Mutating a nanobody against a Fusibacter DUF302 protein

A lysine stood out on one helix of the target, a DUF302 domain-containing protein from Fusibacter. It offered a positive charge among several glutamates, and two aspartates of the starting nanobody paired with it. All structures and binding effects described here were computed, not measured.

Target sequence: MNVNYKIQSHKSFEDTIEDLVESLKEQQFGVLWTFDLKGKLVEKGLDYDRQYTILEVCNPKQALDVLNTNHEAGFFLPCKIIVYEDHGDIYVGMPRPTSLIGLLGDSALISAAETVESSLKTAILKSCEVFNEKDLKHQ

Starting nanobody: EVQLVESGGGQVETGGSLRLSCQASGSTFSDIDNAWFRQRPGKEREFVATIDGDTGIITYGSSVKGRFTISRDNAKSTVYLQMNSLKPEDTAVYYCYALENNRQSWGQGTQVTVSS

Residues are numbered sequentially along each chain, not by an antibody scheme. The lysine was target Lys121, and its partners were binder Asp33 and Asp52. The binder's CDR2 loop and framework lay along the same helix, while CDR3 reached a strand near the target's N-terminus.

Given Gln104Glu, the model expected improved binding. In CDR3, the glutamine had hydrogen-bonded to target Glu129. The glutamate rested against target Ile7, and binder Arg45 gained a hydrogen bond to the Glu129 backbone. These gains may have outweighed the repulsion between the neighboring glutamates. The mutant became the running best.

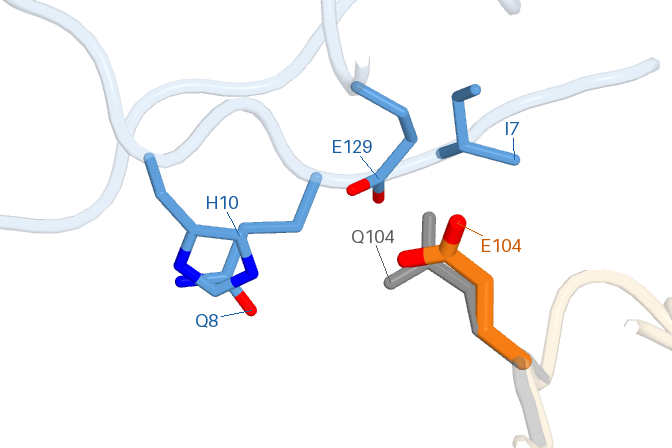
Gln104Glu, with the old side chain gray, the new one orange, and target Ile7, Gln8, His10 and Glu129 blue. Only one of the repeated predictions is pictured each time, with dashes for its possible hydrogen bonds; some don't hold up in repeat predictions, and the text doesn't count them.

Tyr97Arg + Asn102His, compared with the running best, was predicted to reduce affinity sharply. Binder Tyr97 had covered target Leu125, while binder Asn102 had hydrogen-bonded to target Asn4 and the Lys6 backbone. The mutant could not be placed reliably on the target, so its contacts were unknown, and it was dropped.

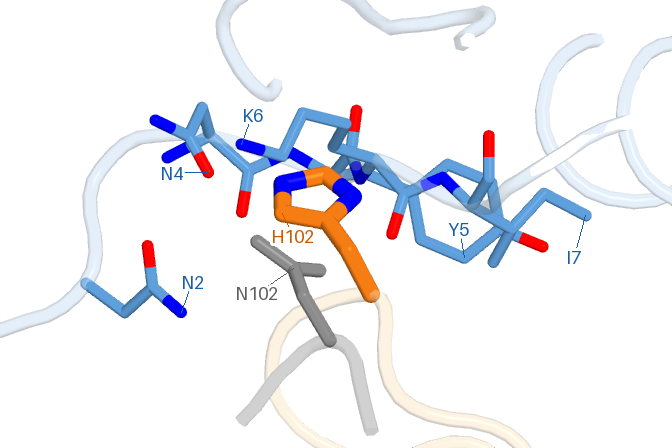
Asn102His, with the mutant laid onto the earlier design's pose, beside target Asn2, Asn4, Tyr5, Lys6 and Ile7.

Once Tyr97Thr + Leu99Tyr was introduced, the nanobody became a far weaker binder in the model. The original residues had met a hydrophobic patch formed by target Leu125, Tyr5 and Ile7. Shrinking one side chain while enlarging the other may have spoiled that fit, but no trustworthy pose emerged to show it.

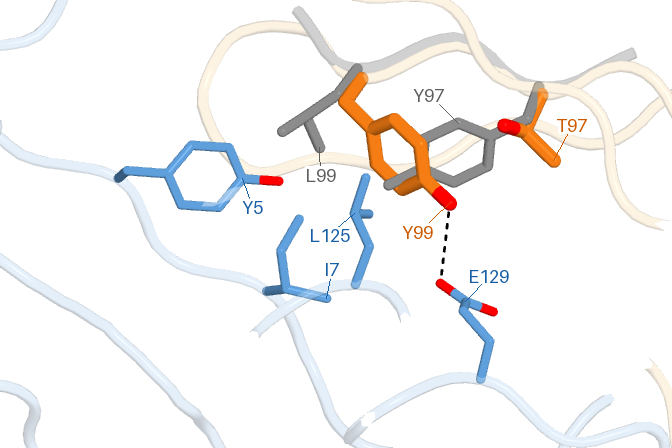
Tyr97Thr + Leu99Tyr with target Tyr5, Ile7, Leu125 and Glu129.

For Thr55Ala + Glu104Gln, predicted binding deteriorated relative to the running best. Alanine kept threonine's contact with target Glu114. The restored glutamine still touched target Ile7 and hydrogen-bonded to the Gln8 backbone, but binder Glu44 lost target Phe131 and Leu136. The result agreed with the earlier preference for Glu104, although the alanine could also have contributed.

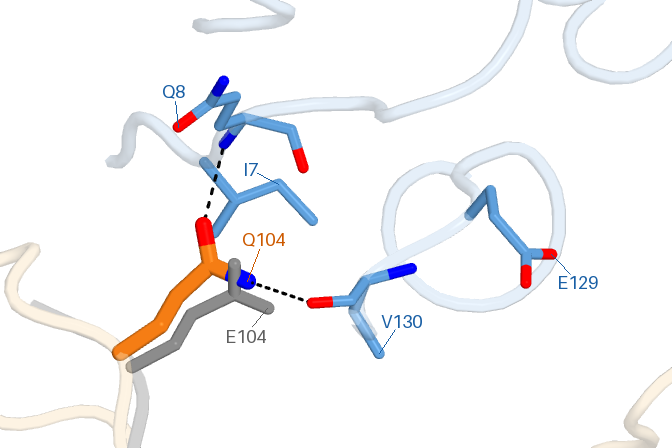
Glu104Gln with target Ile7, Gln8, Glu129 and Val130.

The Thr55Ile + Tyr97Phe mutant's modelled grip was looser than before. Both positions kept their target partners, Glu114 and Leu125 respectively, while binder Glu104 slipped off target Ile7. The cost may have come from removing the tyrosine hydroxyl or from setting a greasier side chain beside a charged one.

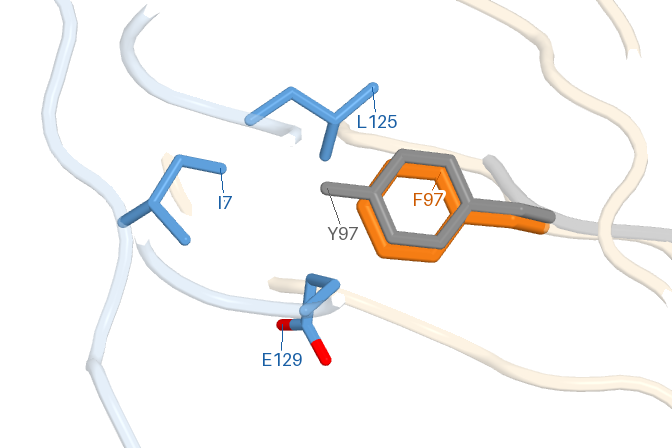
Tyr97Phe with target Ile7, Leu125 and Glu129.

Of the running best and the Asp54Lys + Asn101Asp mutant, the better predicted binder was the mutant. Binder Asp54 had formed a salt bridge with target Arg96 but also sat near negatively charged Glu117. Lysine gave up both interactions and only grazed target Met1 and Thr98. Binder position 101, already brushing target Asn2, now brushed Met1 too, and binder Asn102 gained a hydrogen bond to the target's Asn4 backbone. Relieved repulsion or a better-seated CDR3 may have repaid the lost salt bridge. Both mutations were carried forward.

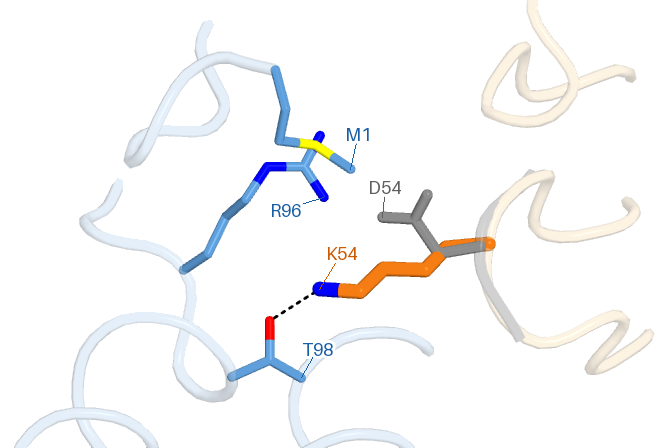
Asp54Lys with target Met1, Arg96 and Thr98.

Given Thr55Ser + Leu99Asn, the model expected improved binding. Serine stayed against target Glu114, whereas asparagine only skimmed target Tyr5 and Ile7, where leucine had been well seated. Losing hydrophobic contact is usually costly, so the contacts did not explain this gain. The pair joined the running best.

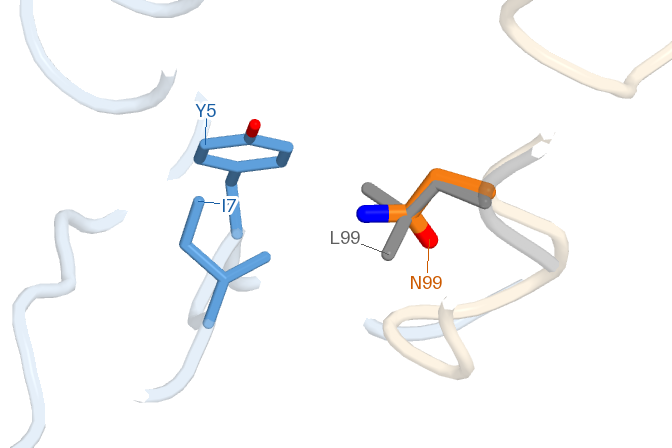
Leu99Asn with target Tyr5 and Ile7.

Ile57Leu was predicted to leave affinity about the same. Isoleucine had lain against target Glu114 and Ser118, and leucine kept both while adding Thr115. The helix apparently accepted either shape of this medium-sized hydrophobic side chain. The running best retained isoleucine.

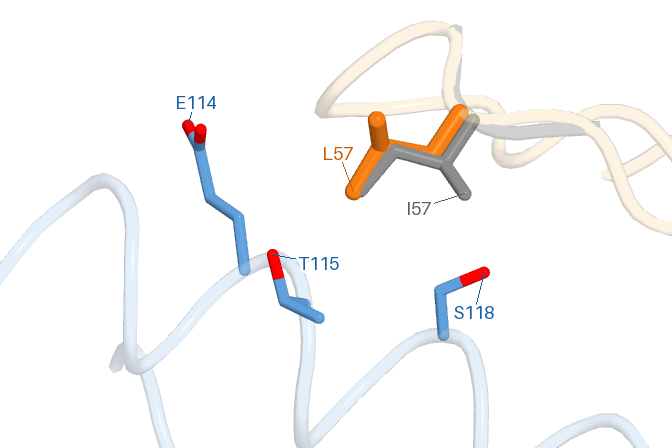
Ile57Leu with target Glu114, Thr115 and Ser118.

Once Ser55Thr + Ile57Ala was introduced, the nanobody became a weaker predicted binder. Position 55 still met target Glu114, but the alanine lost that residue and scarcely reached Ser118. Binder Asp52 gained a hydrogen bond to target Ser118 and escaped the repulsion from Glu117. That seemingly did not offset the thinner packing, the return to threonine, or both.

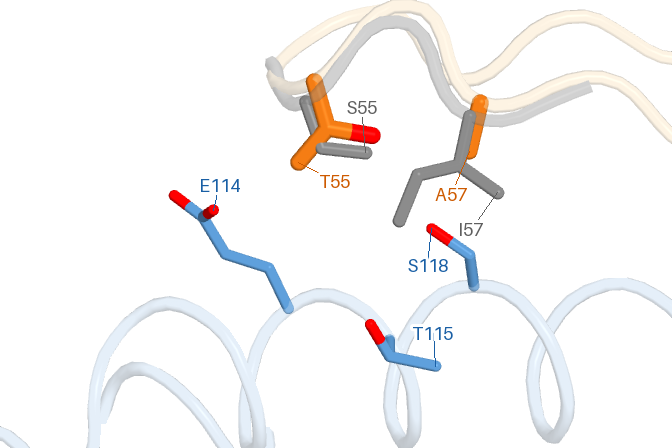
Ser55Thr + Ile57Ala with target Glu114, Thr115 and Ser118.

For Ser55Trp + Ile57Leu, computed binding deteriorated greatly. Tryptophan reached beyond serine's contact to target Thr98 and Glu117 and hydrogen-bonded to Glu114. However, position 57 kept only target Ser118, and binder Glu44 lost target Leu136. Since Ile57Leu alone had been tolerated, the bulky tryptophan was the likelier cause, despite its added contacts.

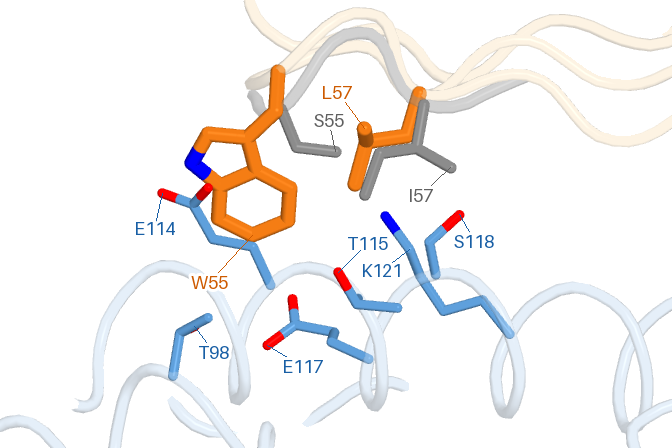
Ser55Trp + Ile57Leu with target Thr98, Glu114, Thr115, Glu117, Ser118 and Lys121.

The Asp52Gln + Tyr97Met mutant's predicted grip was looser than that of the running best. Glutamine removed a negative charge near target Glu117 and hydrogen-bonded to Ser118, but the salt bridge to Lys121 gave way to simple contact. Methionine, like tyrosine, lay on target Leu125. Either the lost charge pair or the lost aromatic ring could have been responsible.

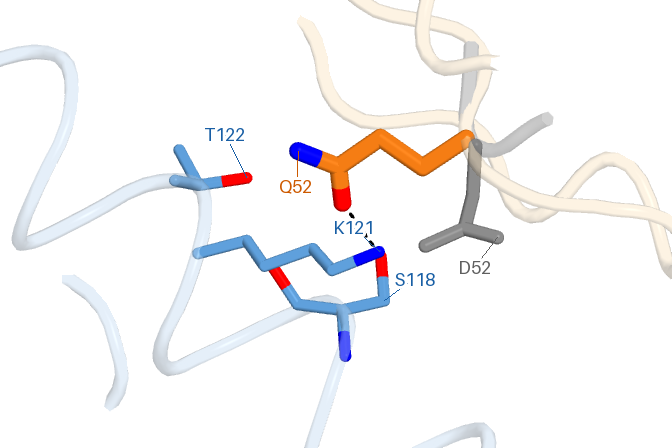
Asp52Gln with target Ser118, Lys121 and Thr122.

Between the running best and the Thr50Ser + Asn99Thr mutant, the model favored the running best. Before and after, position 50 made only glancing contact with target Thr122, as did position 99 with target Tyr5 and Ile7. These contacts offered no explanation.

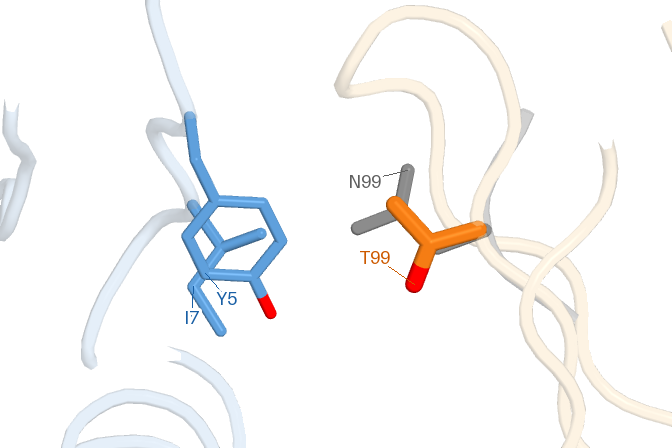
Asn99Thr with target Tyr5 and Ile7.

Given Asp33Ala + Asn102Ala, the model expected greatly diminished binding. Position 33 lost its salt bridge to target Lys121. Position 102 lost its hydrogen bonds to target Asn4 and Lys6, merely resting against Lys6 and Tyr91, and binder Glu104 moved from target Ile7 to His10. Stripping polar anchors from both helix and strand probably caused the drop, though their shares could not be separated.

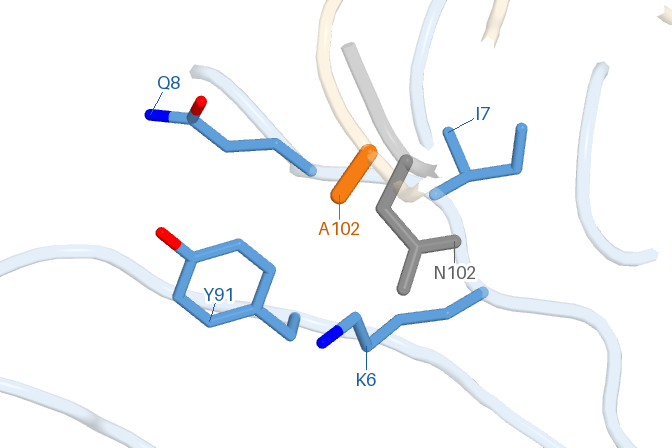
Asn102Ala, with the old binder laid onto the new pose, beside target Lys6, Ile7, Gln8 and Tyr91.

Tyr97Pro, compared with the running best, was predicted to reduce affinity severely. Tyrosine's contact with target Leu125 vanished, proline found no stable partner, and binder Glu104 lost target Ile7. Proline also lacks a backbone NH and restricts the chain, so it may have distorted the base of CDR3.

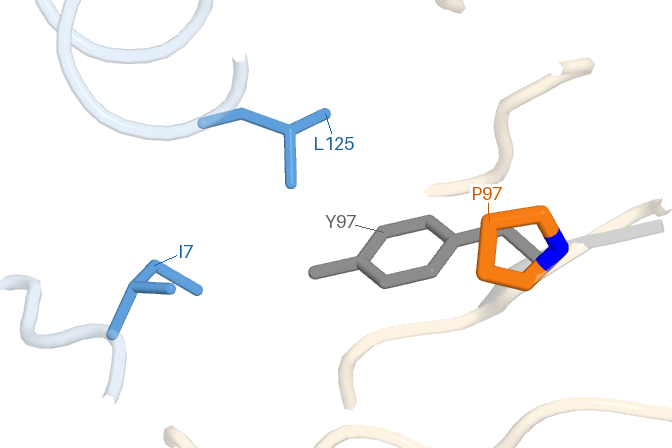
Tyr97Pro with target Ile7 and Leu125.

Once Asp31Glu + Glu104Asp was introduced, the nanobody became a much weaker binder in the model. Position 31 lost target Met1, while the shorter Asp104 lost target Ile7 yet stayed near the like charge of Glu129. Binder Arg45 also lost its salt bridge to Glu129, and binder Glu44 left target Leu136. Both mutations preserved charge, which suggested that side-chain length mattered at one or both positions.

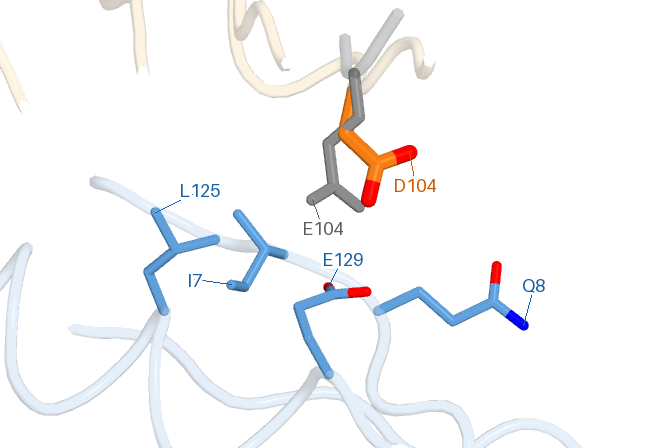
Glu104Asp with target Ile7, Gln8, Leu125 and Glu129.

The best design overall carried Asp54Lys + Thr55Ser + Leu99Asn + Asn101Asp + Gln104Glu. It was predicted to bind far better than the starting nanobody, with a confidently modelled interface in which binder Asp101 hydrogen-bonded to target Asn2.

Final nanobody: EVQLVESGGGQVETGGSLRLSCQASGSTFSDIDNAWFRQRPGKEREFVATIDGKSGIITYGSSVKGRFTISRDNAKSTVYLQMNSLKPEDTAVYYCYANEDNRESWGQGTQVTVSS

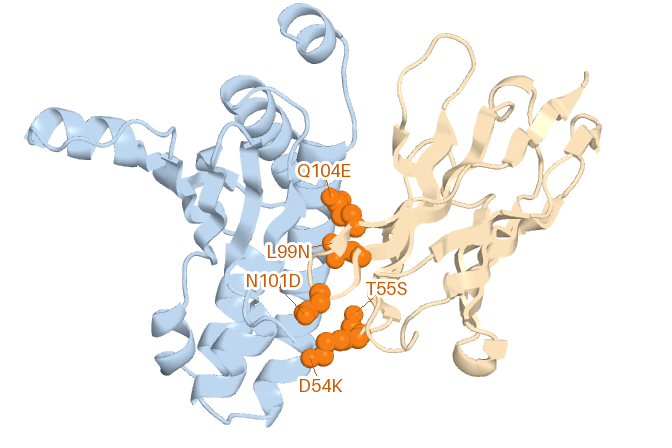
The whole final complex, with the target pale blue, the binder pale orange, and side chains that differ from the start as orange spheres.

The predictions favored a binder that held both the target's helix and its strand. On the helix, that meant aspartates at binder positions 33 and 52 for target Lys121, tyrosine at 97 over target Leu125, and isoleucine or leucine at 57 beside a small serine at 55. The unmutated framework residues Phe37, Glu44, Arg45, Phe47 and Trp106 covered the target from Leu125 toward Leu136. On the strand side, the favored binder had a hydrogen-bonding asparagine at 102 and a glutamate at 104 long enough to reach target Ile7. Binder Lys54 with Asp101, and Ser55 with Asn99, were supported only as pairs.

The predictions argued against proline at 97 and tryptophan at 55. Less certainly, because the mutations came in pairs, they also disfavored the other replacements of Tyr97, neutralizing the partners of target Lys121, and shortening the side chains at 57, 102 or 104.